# Reshaping a minibinder against ribulose-phosphate 3-epimerase

A phenylalanine, the first of an adjacent pair on a helix, was the most distinctive residue of this site on bacterial ribulose-phosphate 3-epimerase. Around it lay a nonpolar patch bordered by charged side chains. All structures and binding outcomes here were computed, not measured.

Target sequence: MGKISPSMMCADFMNLGRVIEIFEKTGVDYLHIDIMDGHYVPNLTFGVDFCKALYENTSIPLDIHLMVEKPLFFAEIFSRFKGSIISFHPEVDYHPIRTIEIIKNSGCRAGIAIDPALPVSNFVHLFPQLDMVCIMTVNPGYSGQKLLPFCIDKIKETAGIVKDKRFNLEIEVDGNVSWKNLPVMMDAGADIFVAGTSSIFADGQDLEEAIKRFKRIIGGTDG

Starting binder, 83 residues: SNIVYTDRQLLIIMRYMAEVEENELLNAFNLFGFTPEEFYEDMQGVKKRMEERGETDSEDYKEVKEFLPDLEEFMKKLKKEKQ

Co-folded model of the target and the binder:
Amino acid sequence: MGKISPSMMCADFMNLGRVIEIFEKTGVDYLHIDIMDGHYVPNLTFGVDFCKALYENTSIPLDIHLMVEKPLFFAEIFSRFKGSIISFHPEVDYHPIRTIEIIKNSGCRAGIAIDPALPVSNFVHLFPQLDMVCIMTVNPGYSGQKLLPFCIDKIKETAGIVKDKRFNLEIEVDGNVSWKNLPVMMDAGADIFVAGTSSIFADGQDLEEAIKRFKRIIGGTDG
Amino acid sequence: SNIVYTDRQLLIIMRYMAEVEENELLNAFNLFGFTPEEFYEDMQGVKKRMEERGETDSEDYKEVKEFLPDLEEFMKKLKKEKQ
């Protein structure tokens, strides 16, 4: 049963209350929130205040993606949102096991995001402690990119490792999770889908109906 | 700020702020939900509570003492730029 995590960067900020009502009505599984420090990627997005506003005003759990050069410092602060997924890019962290421990000890679920260029095998020793592994299918921090096709093989590889070793973690995909790519990513073994402008937020669609369509595809159950 | 941080969390944020370039400090404050003035007041509170506990010989106390004048100088620069 697949899970949907809409990218809050893509949401209509002028109508965010209505967007959240639709998400609650349709049973959205996570709110995907990109935190950018301007160093790991050259952009800035949301901060602690935005996460707090959502956390206090909906029961939908947060999916906080730390695109930051100093994951330990950011994990210490953002793990205040108990029950959230907190994920970071481990290649910039000298001690990613330490960061995972801090996240989990704070009452959060720990994840990592793997950059397209990095092999999954670099991080398999982290998997026993993780709740989630995100396979980036585009470069982090930029919208509107096309799928990097070799990342489908990375999803398959990750799914194979998880199944073979019986790890208790979910596989997230983030980047051009489009109507076209969604079935391919599902068949590859992804569990959580970060939905953006190429699917539920695409122009000319009713958001509620787009989410119902997305959930029908990933779950096969339409309640 | 409408976010309540513990003294430990405030020290962590302070250390991050001390490592970023001066021209990036406003963005860093926004990430953690502070104005510079709010953070200055909160860190003065941290310093005072450490003094009340007799922790004035700790490395944490030294760091807070060194940080507060630097932040105050930054805040003065911001006032000048707005005028």
């Amino acid at each position: 049963m697949g899970k949907i995590s809409p990218s809050m960067m893509c949401a209509d900020f002028m109508n965010l209350g209505r967007v959240i009502e639709i998400f609650e009505k349709t049973g959205v599984d996570y709110l995907h929130i990109d935190i950018m420090d301007g160093h790991y990627v050259p952009n800035l997005t949301f901060g602690v205040d935005f996460c707090k506003a959502l956390y206090e005003n909906t029961s939908i759990p947060l999916d906080i993606h730390l695109m930051v050069e100093k994951p330990l410092f950011f994990a210490e602060i953002f793990s205040r949102f108990k029950g959230s997924i907190i994920s970071f890019h481990p290649e910039v962290d000298y001690h990613p096991i330490r960061t995972i421990e801090i996240i989990k000890n704070s009452g959060c679920r720990a994840g990592i995001a793997i950059d397209p260029a990095l092999p999954v095998s670099n991080f398999v020793h982290l998997f026993p402690q993780l709740d989630m592994v995100c396979i980036m299918t585009v470069n982090p921090g930029y919208s509107g990119q096309k799928l990097l096709p070799f990342c489908i093989d990375k999803i398959k590889e990750t799914a194979g490792i998880v199944k073979d070793k019986r790890f208790n973690l979910e596989i997230e995909v983030d980047g051009n999770v489009s109507w076209k790519n969604l079935p391919v990513m599902m068949d590859a073994g992804a569990d959580i889908f970060v939905a953006g402008t190429s699917s539920i937020f695409a122009d000319g669609q009713d958001l509620e109906e787009a989410i119902k369509r997305f959930k029908r595809i990933i779950g096969g159950t339409d309640g | 700020s409408n976010i309540v941080y513990t003294d430990r969390q405030l020290l962590i944020i302070m250390r991050y702020m001390a490592e970023v370039e001066e021209n990036e400090l406003l963005n860093a404050f926004n990430l953690f939900g502070f104005t510079p003035e709010e953070f200055y007041e909160d860190m003065q509170g941290v310093k005072k509570r450490m003094e009340e506990r007799g922790e004035t010989d700790s490395e944490d106390y030294k760091e807070v003492k060194e940080f507060l004048p630097d932040l105050e100088e930054f805040m003065k620069k911001l006032k000048k730029e707005k005028q």

The binder laid its first helix along target Phe73, Phe74 and Ile77, while its second helix reached the loops carrying target Asp37, His39 and Leu44. Below, residues numbered up to 34 are the binder's, and higher numbers are the target's. Each step was compared with the incumbent, the best design so far.

## Step 1: Ile12Pro + Phe32Gln

Binder Ile12, in the first helix, rested against target Glu76, and Phe32, in the second, covered Phe74 and Ile77. The pair brought a large predicted loss, with no reliable bound arrangement. Proline could have disrupted the helix, and polar glutamine probably suited the nonpolar patch poorly, but their effects were not separated.

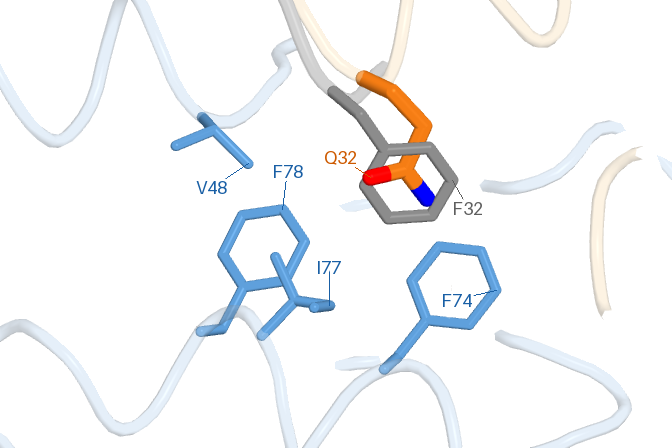
Phe32Gln, overlaid on the earlier pose near target Val48, Phe74, Ile77 and Phe78, with the old side chain gray, the new one orange and target residues blue. These views use one predicted model apiece and draw its polar contacts as dashes; the text follows the consensus of the predictions, so the two can differ.

## Step 2: Phe34Leu

Phe34 sat in a binder loop and had no lasting contact with the target. The variant was predicted to bind better and became the incumbent. Leucine stayed off the target too, but Gln9 gained a hydrogen bond to Arg80, Ile12 reached Ile77, and Glu19 met Phe73. The smaller side chain may have let the binder's helices settle differently.

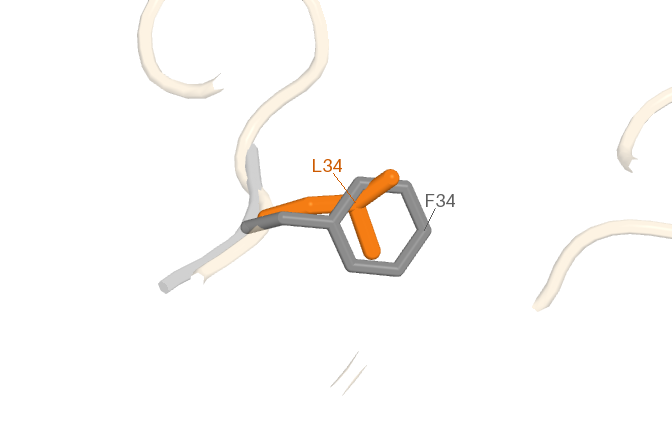
Phe34Leu, with no target residue close enough to be drawn.

## Step 3: Tyr16Leu + Glu19Ala

In the first helix, Tyr16 lay against target Lys70, Phe73 and Phe74, while Glu19 formed a salt bridge with Lys70 and touched Phe73. Predicted binding was far worse, and the model could not place the binder with confidence. Removing an aromatic ring and a charge together probably left too little to hold this end of the helix.

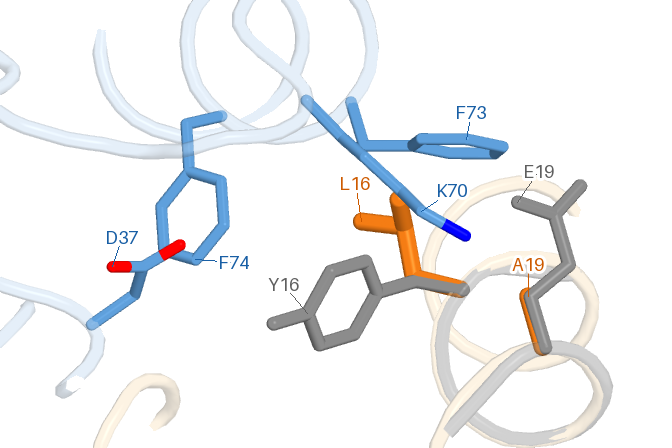
Tyr16Leu + Glu19Ala, overlaid on the earlier pose near target Asp37, Lys70, Phe73 and Phe74.

## Step 4: Gln9Lys + Tyr16Glu

Gln9, in the first helix, touched target Ile77 and hydrogen-bonded to Arg80; Tyr16 covered Lys70 and both phenylalanines. A predicted loss followed. The binder shifted, with Lys9 contacting Phe73 and pairing with Glu76, and Glu16 bonding to His39 and Lys70. The new polar links apparently did not make up for the lost ring packing and a broken backbone hydrogen bond from Val4 to Arg80.

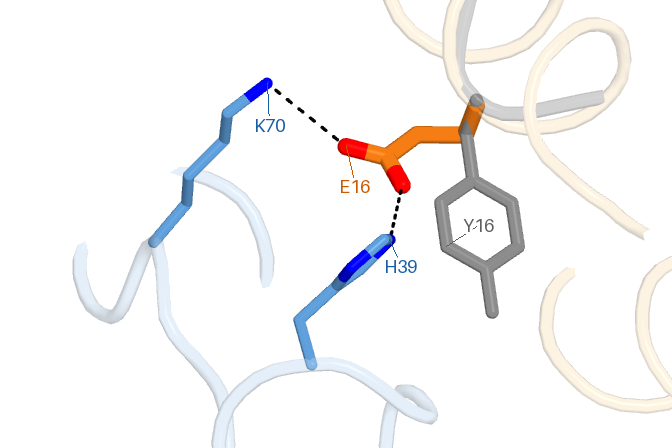
Tyr16Glu near target His39 and Lys70, with the old binder overlaid on the new pose.

## Step 5: Ser1Gly + Leu31Phe

Terminal Ser1 made no persistent contact. Leu31, in the second helix, nestled against target Asp37 and Phe74 and shared a backbone hydrogen bond with Val48. The predicted loss was large, leaving no dependable pose. Crowding by the bulkier ring at 31 seemed the likelier cause, although neither replacement was tested alone.

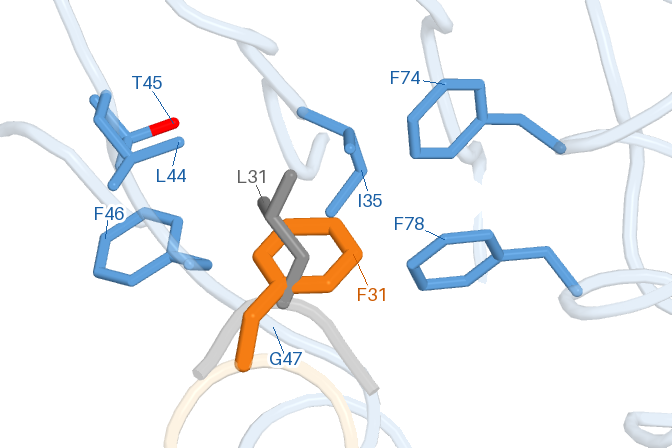
Leu31Phe among target Ile35, Leu44, Thr45, Phe46, Gly47, Phe74 and Phe78.

## Step 6: Gln9Glu

Gln9 leaned on target Ile77 and offered Arg80 a neutral hydrogen-bonding partner. This replacement gave a predicted gain and was carried forward with Leu34. Glu9 kept the Ile77 contact and formed a salt bridge with Arg80. Glutamate has nearly the same shape as glutamine, so it probably added charge attraction without disturbing the fit.

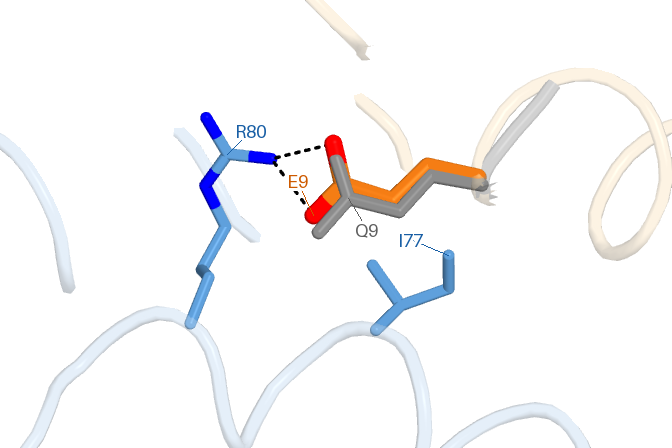
Gln9Glu beside target Ile77 and Arg80.

## Step 7: Glu24Gln

Glu24, in the second helix, only grazed target His39. Predicted binding was essentially unchanged, and the incumbent stayed. Gln24 lay against His39 and hydrogen-bonded to it, while Ile3 lost touch with Lys52. A hydrogen bond at the rim may be worth little when water can serve the same groups.

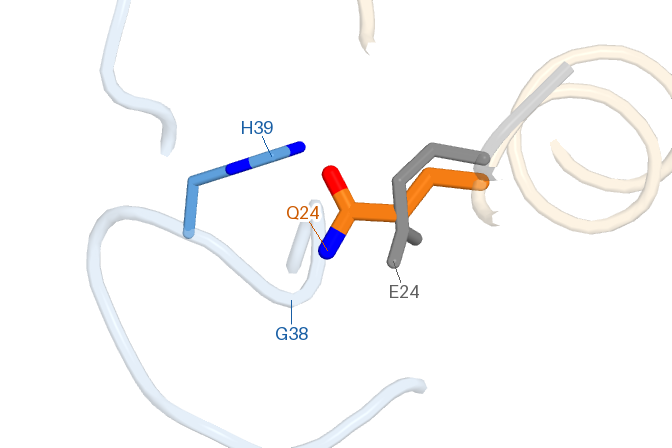
Glu24Gln beside target Gly38 and His39.

## Step 8: Ile3Phe + Arg15Lys

Ile3, in the binder's opening loop, fitted against target Val48, Asp49 and Lys52; Arg15, in the first helix, touched Phe73. The variant was predicted to bind worse. Lys15 still met Phe73, but Phe3 exchanged Asp49 for Arg80, and the backbone hydrogen bond from Asn2 to Lys52 disappeared. The ring may have displaced the loop.

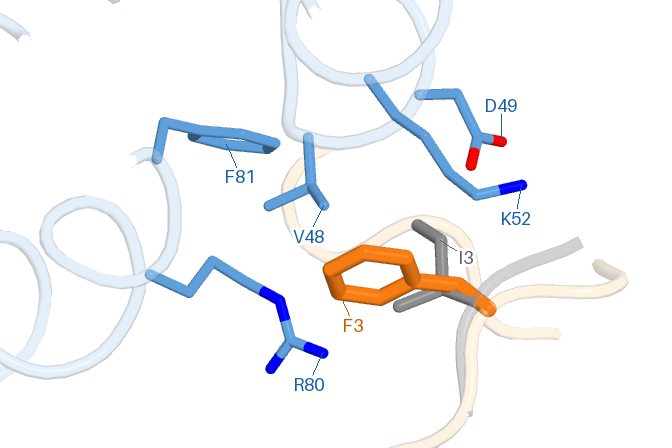
Ile3Phe among target Val48, Asp49, Lys52, Arg80 and Phe81.

## Step 9: Asn2Glu

Asn2, in the same loop, was linked to target Lys52 by a backbone hydrogen bond. The replacement made no real difference to the prediction and was not kept. Glu2 merely brushed Lys52, forming no salt bridge, which suggested that the original bond contributed little.

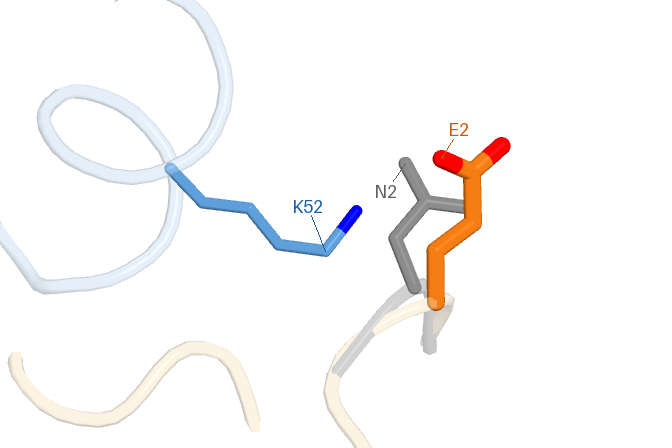
Asn2Glu beside target Lys52.

## Step 10: Arg15Lys

Arg15, which lay against target Phe73, was now replaced alone. Predicted binding held level, so the incumbent remained. Lysine preserved the contact, presumably because either long side chain could lie along the ring.

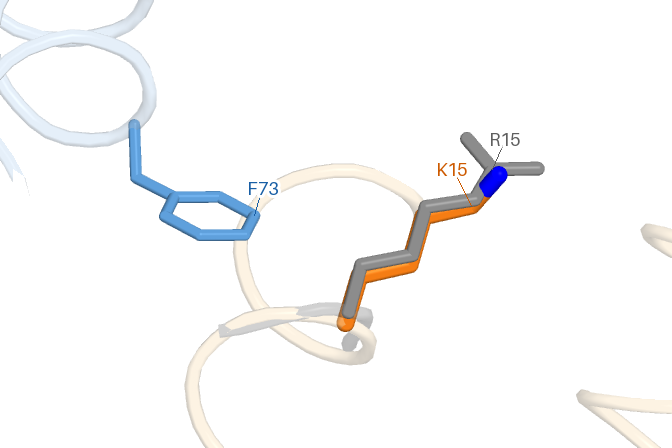
Arg15Lys beside target Phe73.

## Step 11: Ile3Phe

Ile3, the binder's contact with target Val48, Asp49 and Lys52, was also replaced alone. The result was a predicted loss. Phe3 touched Lys52 and Arg80 but left Val48 and Asp49. Together with step 10, this pointed to Phe3 as the liability in step 8, probably because the compact, branched isoleucine fitted this spot better than a flat ring.

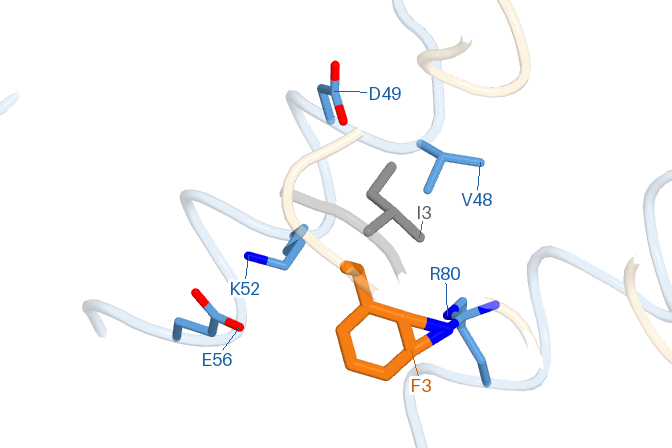
Ile3Phe near target Val48, Asp49, Lys52, Glu56 and Arg80.

## Step 12: Ile12Val + Asn30Val

Ile12 sat against target Phe73, Glu76 and Ile77, whereas Asn30, in the second helix, had no regular target partner. Together the replacements yielded a predicted gain, and both entered the incumbent.

Val12 kept the same neighbors, and Val30 remained off the target. Elsewhere, Val20 reached Lys70 and Asn27 hydrogen-bonded to the backbone of Asp37. Against that, Glu24 neared the like-charged Glu69, Ile3 left Lys52, and Arg15 left Phe73. A smaller residue at 12 may have let the binder reseat, but neither valine could be credited alone.

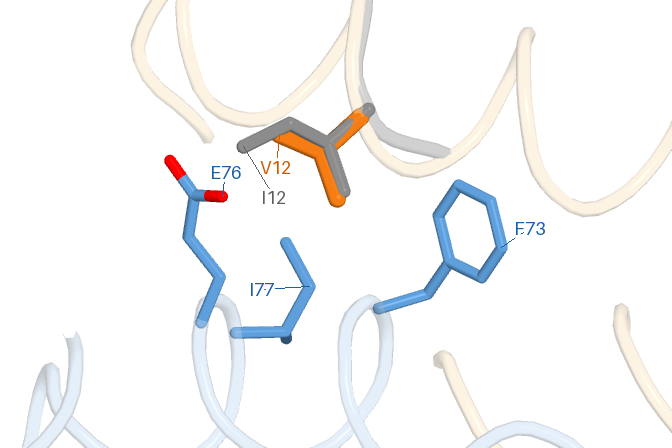
Ile12Val against target Phe73, Glu76 and Ile77.

## Step 13: Glu9Gln + Val12Ile

Glu9 touched target Ile77 and paired with Arg80; Val12 contacted Phe73, Glu76 and Ile77. Restoring both starting residues produced a large predicted loss. The salt bridge reverted to a hydrogen bond, and although Ile12 kept the same neighbors, the new Val20 and Asn27 contacts vanished. Val30 was still present, so it could not sustain those contacts by itself. The charge at 9 and the smaller size at 12 plausibly both mattered.

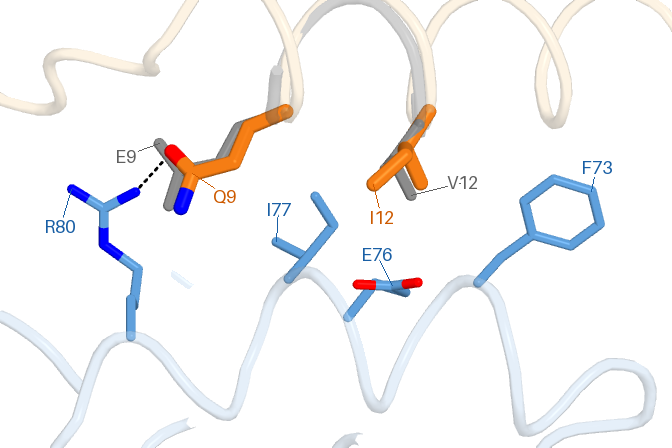
Glu9Gln + Val12Ile near target Phe73, Glu76, Ile77 and Arg80.

## Step 14: Glu9Asp + Phe32His

Glu9 spanned target Ile77 and Arg80, and Phe32 lay over Phe74 and Ile77. This design was predicted to bind far worse, and its placement was uncertain. Aspartate may have been too short to reach Arg80, and histidine too polar for the patch. As in step 1, Phe32 was not replaced alone, so its share of the loss remained unknown.

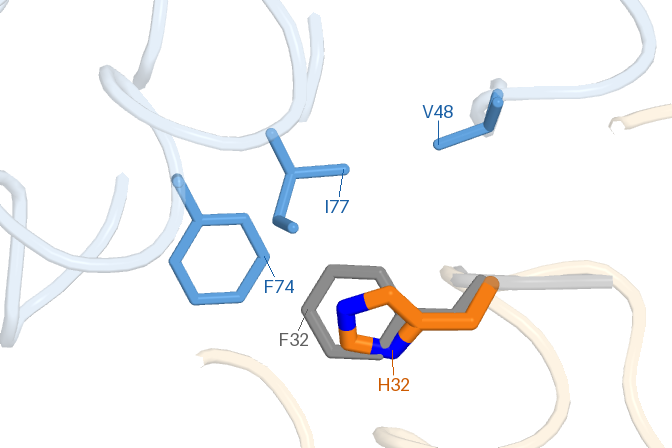
Phe32His, overlaid on the earlier pose near target Val48, Phe74 and Ile77.

## Step 15: Arg8Pro + Glu19Pro

Toward opposite ends of the first helix, Arg8 formed a salt bridge with target Glu76, and Glu19 formed one with Lys70 while touching Phe73. Predicted binding was worse. Pro8 had no stable contact and Pro19 scarcely reached Lys70. Arg15 regained Phe73, but Val20 left Lys70 and Asn27 lost its bond to Asp37. The missing salt bridges, helix distortion by proline, or both could have been responsible.

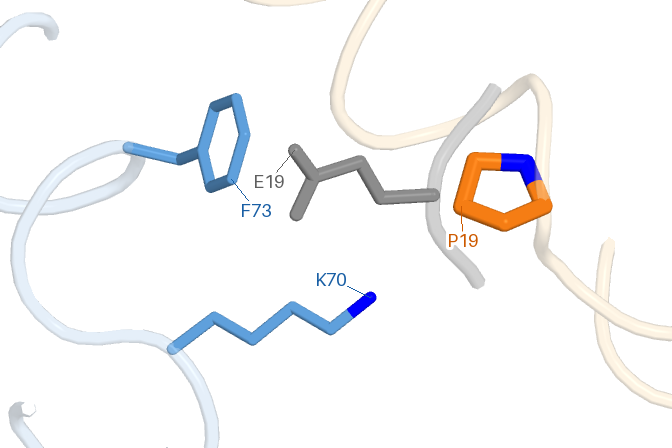
Glu19Pro near target Lys70 and Phe73.

## Step 16: Tyr16Asp

Tyr16 rested its ring against target Lys70, Phe73 and Phe74. This single replacement caused a large predicted loss. Asp16 hydrogen-bonded to His39 but sat near the negatively charged Asp37, and contacts shifted as far away as Ile3 and Tyr5. Lost aromatic packing, perhaps compounded by repulsion, was the likely reason. The need for a ring also fitted the losses with leucine and glutamate here.

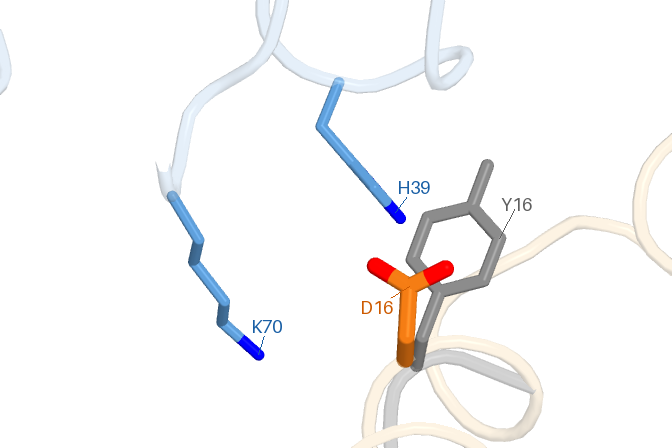
Tyr16Asp near target His39 and Lys70, with the old binder overlaid on the new pose.

## Step 17: Arg8Gly + Glu24Gln

Arg8 paired with target Glu76, while Glu24 touched His39 and lay near Glu69. Neither a predicted gain nor a loss emerged, and the incumbent stood. Gly8 gave up the salt bridge; Gln24 kept His39 and removed the like-charge approach. Both rim interactions may have been minor, or their effects may have cancelled.

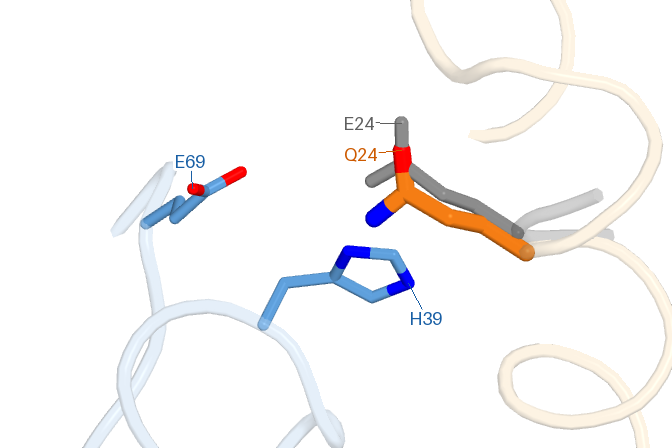
Glu24Gln near target His39 and Glu69.

## What the predictions favored

The best design came from step 12 and carried Gln9Glu + Ile12Val + Asn30Val + Phe34Leu. It had a confidently modelled interface and was predicted to bind far better than the starting binder.

Final sequence: SNIVYTDRELLVIMRYMAEVEENELLNAFVLFGLTPEEFYEDMQGVKKRMEERGETDSEDYKEVKEFLPDLEEFMKKLKKEKQ

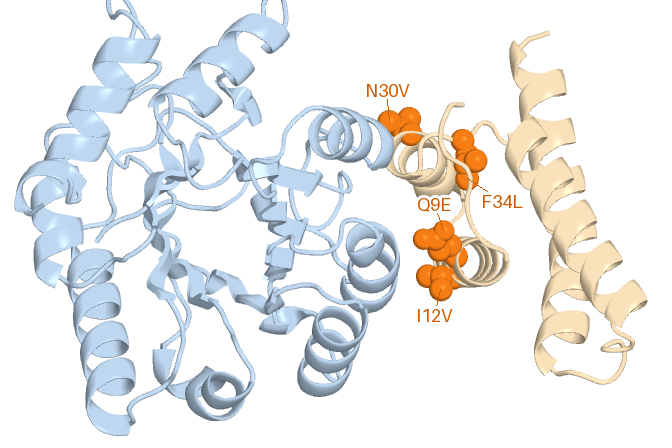
The final complex, with the target pale blue, the binder pale orange and side chains that differ from the start shown as orange spheres.

The predictions favored nonpolar cover for target Phe73, Phe74 and Ile77, flanked by matching charges. The clearest evidence supported an aromatic tyrosine at binder position 16, glutamate at 9 facing target Arg80, and isoleucine over phenylalanine at 3. Paired replacements also pointed, less firmly, to a small branched valine at 12, leucine at 31, phenylalanine at 32, and glutamate at 19 facing target Lys70.

Away from the interface, Leu34 helped and Val30 accompanied a predicted gain. Binder positions 2, 15 and 24, and possibly 8, tolerated some change. The features to avoid were acidic residues at 16, bulky rings at 3 and probably 31, and, on the evidence of pairs, polar residues at 32 and prolines in the first helix.